# Mutations in a nanobody designed against a bacterial HTH cro/C1-type domain-containing protein

Target, a bacterial HTH cro/C1-type domain-containing protein: MKTTFGEYIRLLRNKNELTLTQLAAKLDLDSANLSKIENGKRDFDEKRLPKLAKIFKLNLTELRNEYVTDQIGKHIYETNCTKQLLQVAEEKAEYRRKLNKTLQA

Starting nanobody (VHH), numbered sequentially like the target: QVKLEESGGGLVQAGRSLRLSCAASEHFASIIAIGWFRQAPGKERESVAVIDFSDDSISYADSVKGRFTISRDNAKKTLYLQMNSLKPEDTAVYYCAASPFPNSEFSSWGQGTQVTVSS

Here is the predicted structure of the unmutated complex.
């Protein structure tokens, strides 16, 4: 992945010849807020993903996957998480899946 | 999902040229990457030429560099592959593929067009 989620939004906006003001209005955001999101200075609100998908005619599940992988990547970067720690994190995720199945039983 | 439809394949003698076309059902506006792939019998599908719309960069497989040219016509919603100096090793089914997401798997594929290069 060579782009952040914000950079992806900016790319889509430019390819569709929309201004910051125009896309912000479609997302119920002000243009300053959208600018910060595109520049990676503010997180995109996950609750707005369905609207974003509708605007650009994207599959919502795939769009959500792009969003989640960007959020995980950001967290890995911000914490300086090593590859070894990522392996432990995956094991912890699997343990939570097992716990959830047991608790639902 | 964008629908893609390839055309222009056929039987051609080595050293000759062929131009493939890929018609898209929608504008390229939501497509982040688009390109040509090929699969020879018994082999894995491989990338031939890809346009990355984020910076308009183009990448080619080493085996086709200097012989194949990818191009597009946004108004016609069509992707092209000009294949010059064809070799028997270029024989494959050629697919047009697109991705609406950066650096992810190509998710929209055409049905393919056969290119056969005879010696």
């Amino acid at each position: 992945m060579k782009t952040t989620f914000g950079e992806y939004i900016r790319l889509l906006r430019n390819k569709n010849e929309l201004t910051l003001t125009q896309l912000a209005a479609k997302l119920d955001l002000d243009s300053a807020n959208l600018s910060k999101i595109e520049n990676g200075k503010r997180d995109f609100d996950e609750k707005r993903l369905p609207k974003l998908a509708k605007i650009f005619k994207l599959n919502l599940t795939e769009l959500r996957n792009e969003y989640v992988t960007d959020q995980i990547g950001k967290h890995i970067y911000e914490t300086n998480c090593t590859k070894q720690l990522l392996q432990v994190a995956e094991e912890k995720a699997e343990y939570r899946r097992k716990l959830n199945k047991t608790l639902q039983a | 999902q964008v629908k893609l439809e390839e055309s222009g394949g056929g039987l051609v003698q080595a050293g000759r040229s062929l131009r493939l076309s890929c018609a898209a059902s929608e504008h390229f506006a939501s497509i982040i990457a688009i390109g040509w792939f090929r699969q020879a019998p018994g082999k894995e599908r491989e990338s031939v030429a890809v346009i990355d719309f984020s910076d308009d960069s183009i990448s080619y497989a080493d085996s086709v560099k200097g012989r194949f040219t990818i191009s597009r016509d946004n108004a016609k919603k069509t992707l092209y592959l000009q294949m010059n100096s064809l070799k028997p090793e270029d024989t494959a089914v050629y697919y047009c593929a697109a991705s609406p997401f950066p650096n992810s798997e190509f998710s929209s594929w055409g049905q393919g067009t056969q290119v056969t290069v005879s010696s």

All structures and effects described here are predictions, and none rests on a binding measurement.

## CDR2 and the early part of CDR1

Step 1 introduces Ser54Lys into CDR2 of the starting nanobody, which has no reliable pose from which to read the serine's contacts. Predicted binding is reduced. The variant cannot be placed with confidence either, so the cost of the lysine has no structural explanation, and Ser54 stays.

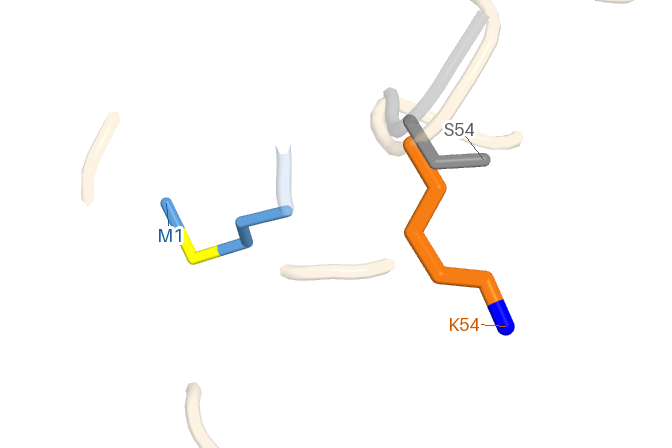
Ser54Lys near target Met1, with the old binder laid onto the new pose, the old side chain in gray, the new one in orange and target residues in blue. Here and below, any dashes link polar atoms that lie close in one sampled model; the text follows the consensus of the predictions, so the two can differ.

Step 2 makes Ala29Met in CDR1, where the alanine's partners are likewise unknown. The variant outperforms the starting design in silico and becomes the parent sequence. A pose now emerges in which Met29 rests against target Asn16, Phe56 and Lys57 and hydrogen-bonds to Asn16 through its backbone. The long, flexible side chain probably anchors the loop on a surface that a methyl group cannot cover.

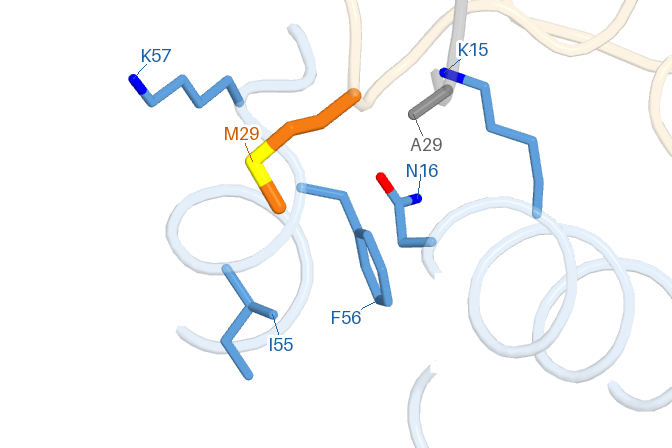
Ala29Met with target Lys15, Asn16, Ile55, Phe56 and Lys57.

In step 3, Phe28Trp enlarges a CDR1 residue whose backbone hydrogen-bonds to target Lys15. The modelled interaction gets stronger, and the mutation is carried forward. Trp28 keeps that bond, while binder Ser30 gains a backbone-to-backbone hydrogen bond with target Phe56 and the backbone of binder Ile31 bonds to target Lys15. The indole makes no new contact itself, so it may act by settling the loop's conformation.

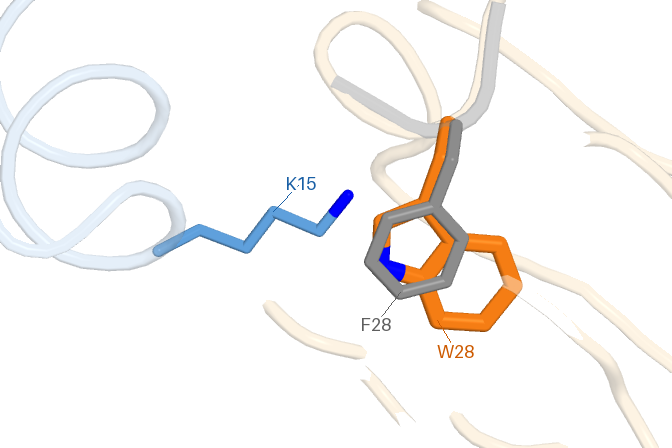
Phe28Trp beside target Lys15.

## CDR3 and positions along CDR1

Step 4, Phe101Pro, replaces a CDR3 ring that lies against Tyr8, Glu62, Leu63 and Glu66 in the target's helices. Predicted binding is greatly reduced, and Phe101 is retained. The variant has no dependable pose. Proline offers much less surface and restricts the backbone, and either change could undo a contact that bridges separate parts of the target.

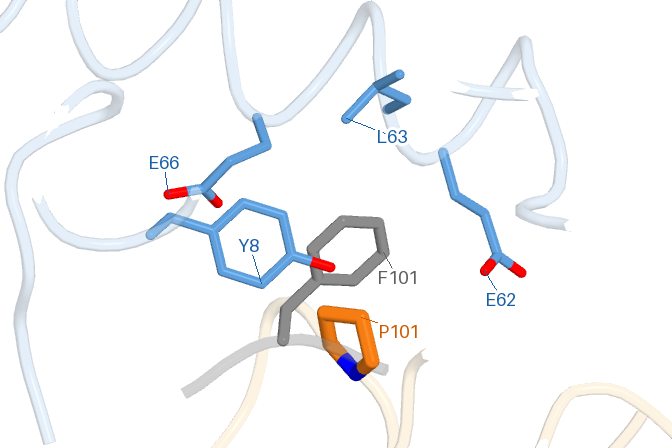
Phe101Pro with target Tyr8, Glu62, Leu63 and Glu66.

Step 5 combines Ile32Leu/Asn103Phe. In the parent sequence, Ile32 of CDR1 contacts target Leu11 and Leu12, and Asn103 of CDR3 contacts target Met1. The pair underperforms by a wide margin in silico and is dropped. Leu32 lies against target Met1 and Tyr8 instead, while Phe103 meets target Lys2 and forms a backbone-to-backbone bond with Met1. Binder Met29 gains contact with target Lys57, but the backbone bonds from binder Ser30, Ile31 and Pro100 to target Phe56, Lys15 and Tyr8, respectively, disappear. Both loops seem to shift, and neither mutation can be blamed alone.

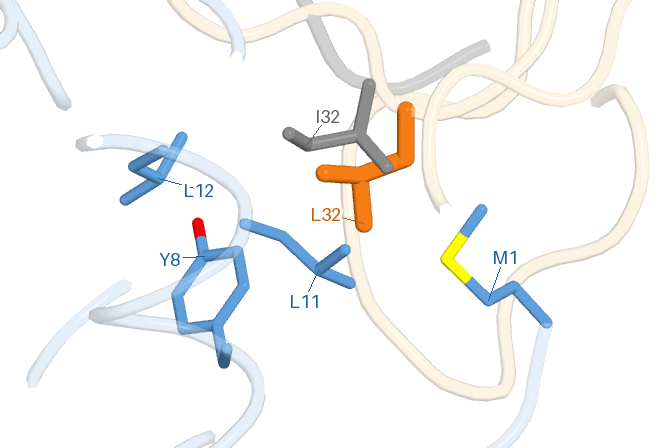
Ile32Leu with target Met1, Tyr8, Leu11 and Leu12.

Step 6 tests Ile31Thr at a CDR1 position that bonds to target Lys15 through its backbone. The modelled interaction gets weaker, so isoleucine remains. Thr31 preserves the bond and binder Met29 gains contact with target Lys57, but binder Ser30 loses its backbone bond to target Phe56. The smaller, more polar side chain may support the neighbouring backbone less well.

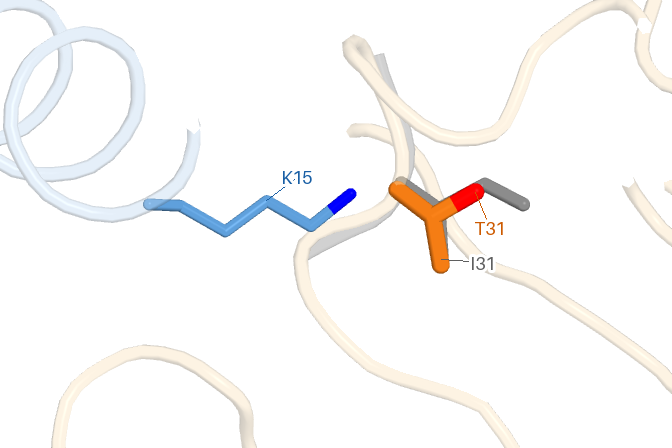
Ile31Thr beside target Lys15.

Step 7 pairs His27Leu/Pro102His. His27 in CDR1 hydrogen-bonds to the backbone of target Lys57, and Pro102 in CDR3 sits against target Thr3 and Tyr8. Predicted binding is reduced, and neither mutation is kept. Leu27 has no persistent partner, whereas His102 contacts and hydrogen-bonds to target Lys2 and Thr3. Binder Ser30 and Ile31 lose their backbone bonds to the target, and binder Ile32 leaves target Leu12. The new bonds at the target's N-terminus apparently fail to offset a loosened CDR1.

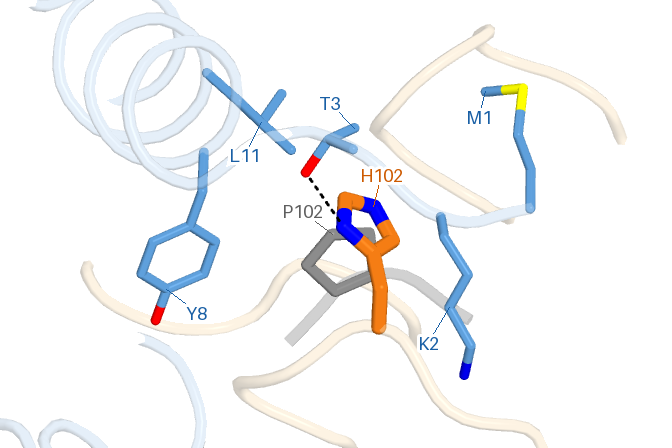
Pro102His with target Met1, Lys2, Thr3, Tyr8 and Leu11.

Step 8 changes the same proline alone, with Pro102Glu replacing the ring that contacts target Thr3 and Tyr8. The modelled interaction gets much weaker, and the parent sequence stands. No convincing pose is found. Proline probably both shapes CDR3 and supplies a compact nonpolar surface for the target's tyrosine, and a flexible, charged glutamate is poorly suited to either role.

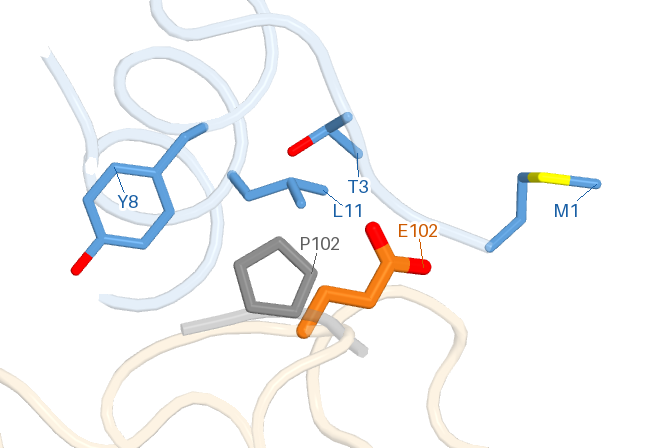
Pro102Glu with target Met1, Thr3, Tyr8 and Leu11.

## Around target Lys57, Leu58 and Glu66

Step 9 introduces His27Glu/Pro100Phe. His27 bonds to the backbone of target Lys57, while the backbone of Pro100, in CDR3, bonds to target Tyr8. This variant outperforms the parent sequence in silico and replaces it. Phe100 keeps the Tyr8 bond and reaches target Leu58, while Glu27 only grazes target Lys57. Binder Met29 gains contact with that lysine, and binder Ser30 now rests against target Phe56, bonding to its backbone through the hydroxyl instead of the main chain. Contacts from binder Ile32 to target Leu12 and from binder Asn103 to target Met1 fade. Added nonpolar surface and a negative charge near a lysine are both plausible benefits, but the step does not separate them.

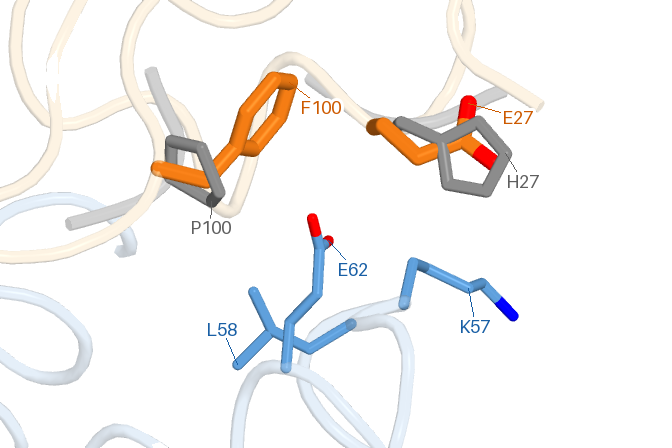
His27Glu/Pro100Phe with target Lys57, Leu58 and Glu62.

In step 10, Asn103Gln lengthens a CDR3 side chain that now only brushes target Met1, Lys2 and Glu66. Predicted binding is essentially unchanged, and Asn103 is kept. Gln103 makes similarly faint contact with target Met1, Glu66 and Thr69, and binder Phe100 parts from target Leu58. This peripheral position seems to accommodate either amide.

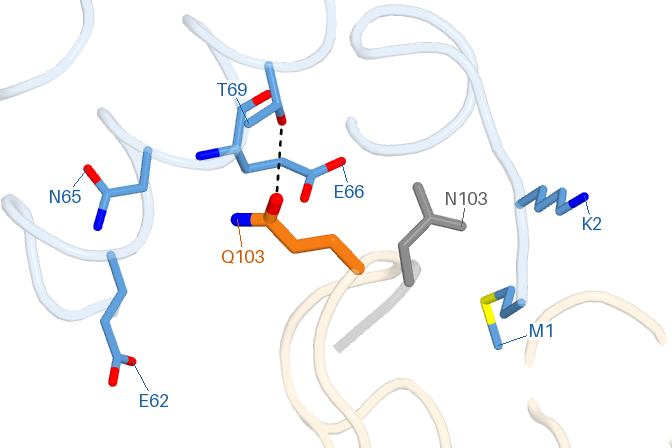
Asn103Gln with target Met1, Lys2, Glu62, Asn65, Glu66 and Thr69.

## Around target Tyr8, Leu11 and Lys15

Step 11 makes Ile31Arg/Asp52Leu, altering the CDR1 residue whose backbone bonds to target Lys15 and a CDR2 residue in marginal contact with target Met1. Predicted binding is sharply reduced, and both mutations are discarded. Arg31 scarcely reaches Lys15, and Leu52 finds no lasting partner. Binder Met29 leaves target Asn16 and binder Ser54 leaves target Met1, although binder Asn103 gains a hydrogen bond to target Thr69. Adding a positive charge and removing a negative one may be unfavourable near Lys15, but the individual effects are unresolved.

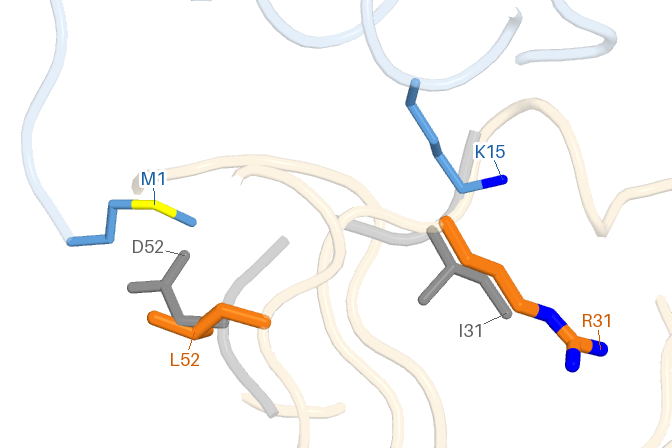
Ile31Arg/Asp52Leu with target Met1 and Lys15.

Step 12, Ile32Asn, places an amide where the CDR1 isoleucine now contacts target Met1, Tyr8 and Leu11. The variant badly underperforms in silico and is not kept. Its pose is uncertain. Covering a polar group with this largely hydrophobic patch would probably cost it water contacts and return little.

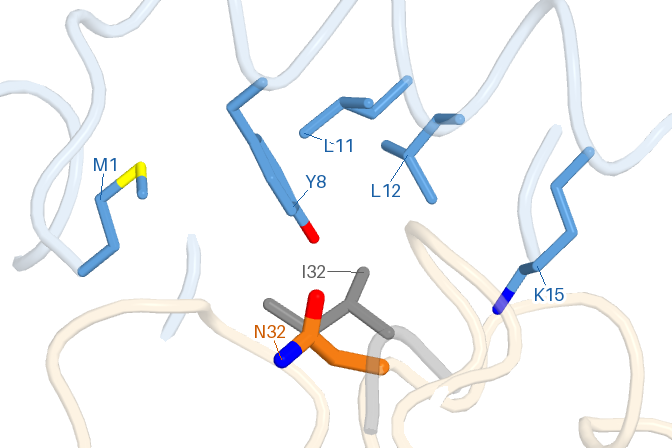
Ile32Asn with target Met1, Tyr8, Leu11, Leu12 and Lys15.

Step 13 combines Phe101Pro/Asn103Ser in CDR3. Phe101 lies against target Tyr8, Leu58, Glu62, Leu63 and Glu66, whereas Asn103 just skims target Met1, Lys2 and Glu66. The modelled interaction gets far weaker, leaving the parent sequence in place. Again there is no reliable pose. Phe101Pro alone behaves this way in step 4 and is the likely cause, while the serine's effect is unknown.

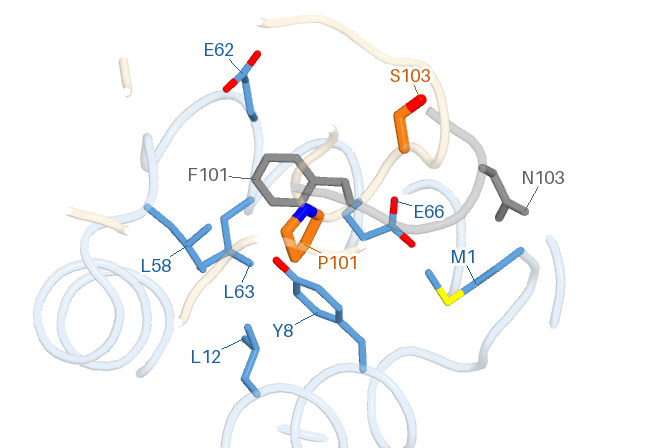
Phe101Pro/Asn103Ser, with the variant laid onto the earlier design's pose, near target Tyr8, Leu58, Glu62, Leu63 and Glu66.

Step 14 tests Ile32Phe at the position facing target Met1, Tyr8 and Leu11. Predicted binding is greatly reduced, so Ile32 stays. The ring still meets Tyr8 and Leu11, but both it and binder Ser54 are out of contact with target Met1, and binder Ser30 loses its hold on target Phe56. Together with the asparagine and leucine variants, this suggests that the site needs isoleucine's shape as well as its hydrophobicity, although leucine appears only in a double mutant.

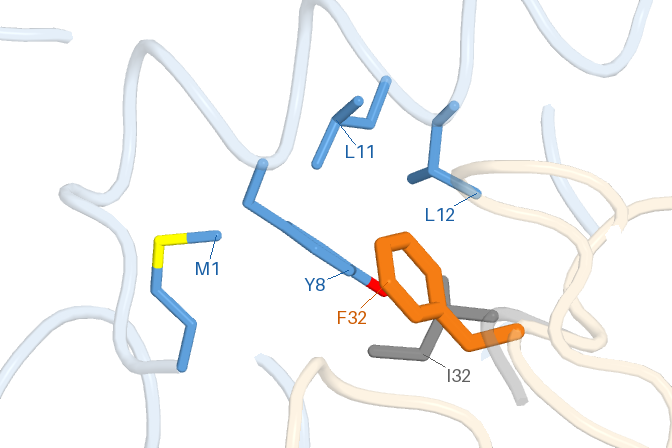
Ile32Phe with target Met1, Tyr8, Leu11 and Leu12.

Step 15 introduces Ser30Met in CDR1, where the serine contacts target Phe56 and Leu58 and hydrogen-bonds to the Phe56 backbone. The variant underperforms in silico and is set aside. Met30 extends to target Leu12 but lacks the hydrogen bond. Binder Met29 loses target Phe56 and Lys57, and binder Ser54 loses target Leu11, while binder Asn103 gains bonds to target Glu66 and Thr69. The small hydroxyl side chain probably lets CDR1 sit closer than a second methionine does.

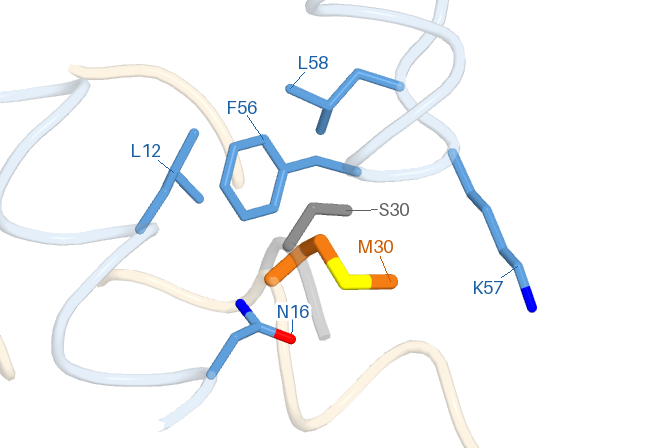
Ser30Met with target Leu12, Asn16, Phe56, Lys57 and Leu58.

In step 16, Phe53Pro replaces a CDR2 ring that rests on target Lys15. The modelled interaction gets weaker, and phenylalanine is retained. Pro53 contacts target Met1 and Leu11 instead. Binder Asp56 forms a salt bridge with Lys15 and binder Asn103 bonds to target Thr69, but binder Arg72 brings a like charge close to the lysine. The Lys15 bond of binder Trp28 and the Leu11 contact of binder Ser54 are lost. An aromatic face against the lysine appears to serve better than this rearrangement.

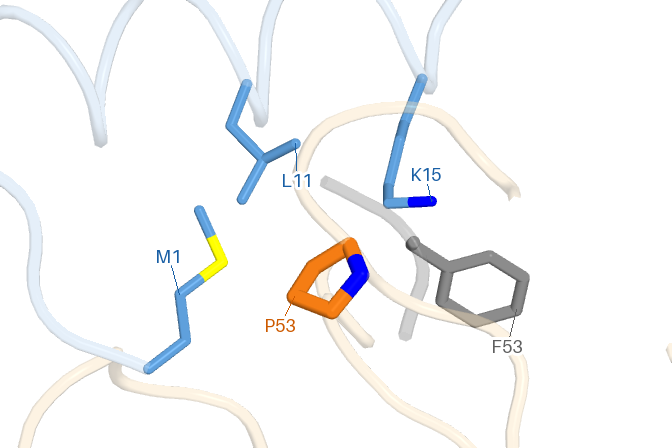
Phe53Pro with target Met1, Leu11 and Lys15.

## CDR3 and the end of CDR1

Step 17 makes Ser107Ile at a CDR3 position with no persistent target contact. Predicted binding is reduced, and the serine stays. Ile107 also lies away from the target, yet binder Ser30 disengages from target Phe56 and binder Phe100 from target Leu58. The effect is presumably indirect, and the contacts do not show how it arises.

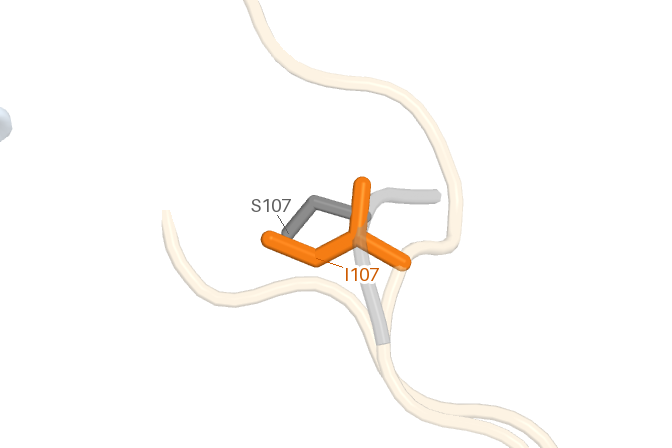
Ser107Ile, with no target residue close enough to be drawn.

Step 18 pairs Phe100Pro/Phe101Leu in CDR3. Phe100 contacts target Leu58 and bonds through its backbone to target Tyr8, while Phe101 spans target Tyr8, Leu58, Glu62, Leu63 and Glu66. The pair underperforms severely in silico and is not adopted. Pro100 keeps only the backbone bond, Leu101 reaches only Tyr8 and Glu62, and binder Ser30 lets go of target Phe56. Removing both rings probably leaves too little nonpolar surface against the target, though the loss cannot be divided between them.

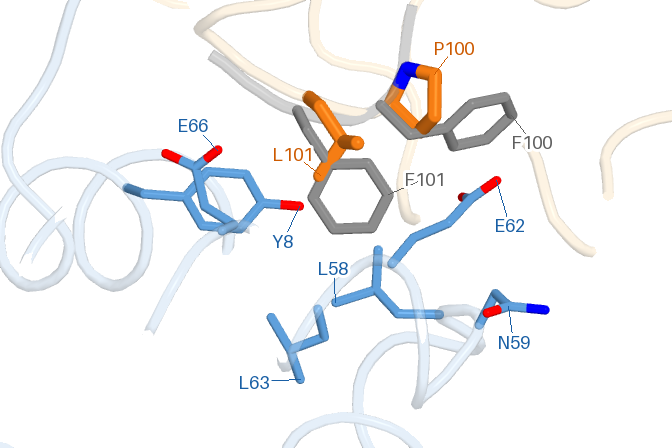
Phe100Pro/Phe101Leu with target Tyr8, Leu58, Asn59, Glu62, Leu63 and Glu66.

Step 19, Ala33Leu, enlarges a CDR1 residue that has no regular partner on the target. Predicted binding is improved, and the mutation is kept. Leu33 reaches target Met1, and binder Asn103 hydrogen-bonds to target Glu66 and Thr69, while binder Ser54 loses Met1 and binder Phe100 loses target Leu58. The added hydrophobic contact is the likelier source of the gain, since the same Asn103 bonds also appear in the unsuccessful Ser30Met variant.

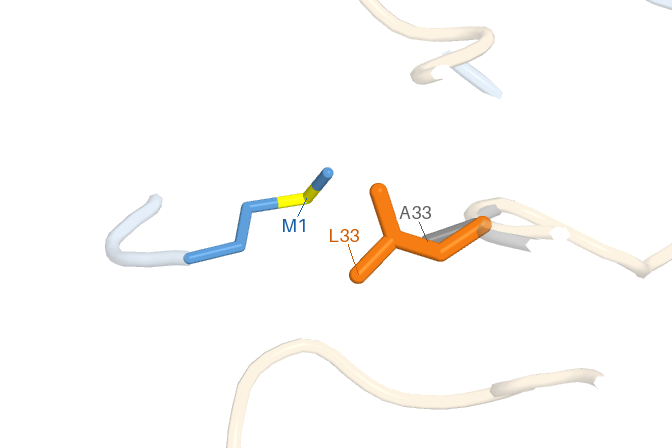
Ala33Leu beside target Met1.

## The assembled interface

The best design carries His27Glu/Phe28Trp/Ala29Met/Ala33Leu/Pro100Phe. It far outperforms the starting nanobody in silico, and its interface is predicted with confidence.

Final sequence: QVKLEESGGGLVQAGRSLRLSCAASEEWMSIILIGWFRQAPGKERESVAVIDFSDDSISYADSVKGRFTISRDNAKKTLYLQMNSLKPEDTAVYYCAASFFPNSEFSSWGQGTQVTVSS

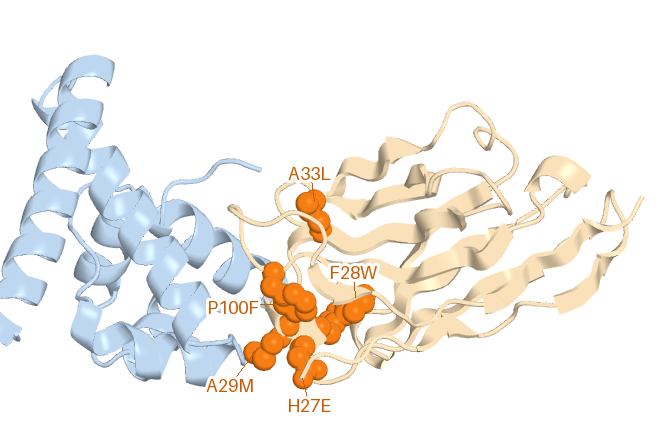
The whole final complex, with the target in pale blue, the binder in pale orange and the side chains that differ from the start as orange spheres.

The predictions favor a largely hydrophobic interface positioned by backbone hydrogen bonds. In CDR3, they favor an aromatic ring at binder position 101, spanning target Tyr8, Leu58, Glu62, Leu63 and Glu66, followed by proline against target Thr3 and Tyr8. Binder Phe100 bonds to Tyr8 through its backbone, but its benefit is seen only together with Glu27. Either amide suits binder position 103, near target Glu66 and Thr69.

In CDR1, the preferred residues are tryptophan at 28, methionine at 29 against target Asn16, Phe56 and Lys57, and a small serine at 30 bonding to the target's Phe56 backbone. Isoleucine is favored at 31 and 32, the latter fitting target Met1, Tyr8 and Leu11, and leucine at 33 adds contact with Met1. In CDR2, phenylalanine at 53 suits target Lys15.

The predictions argue against removing the ring at binder position 101, putting a charge at 102, making 32 polar or bulkier, enlarging 30, and probably adding positive charge near target Lys15. New hydrogen bonds or a new salt bridge do not improve predicted binding in the variants where CDR1 loses its existing hold on the target.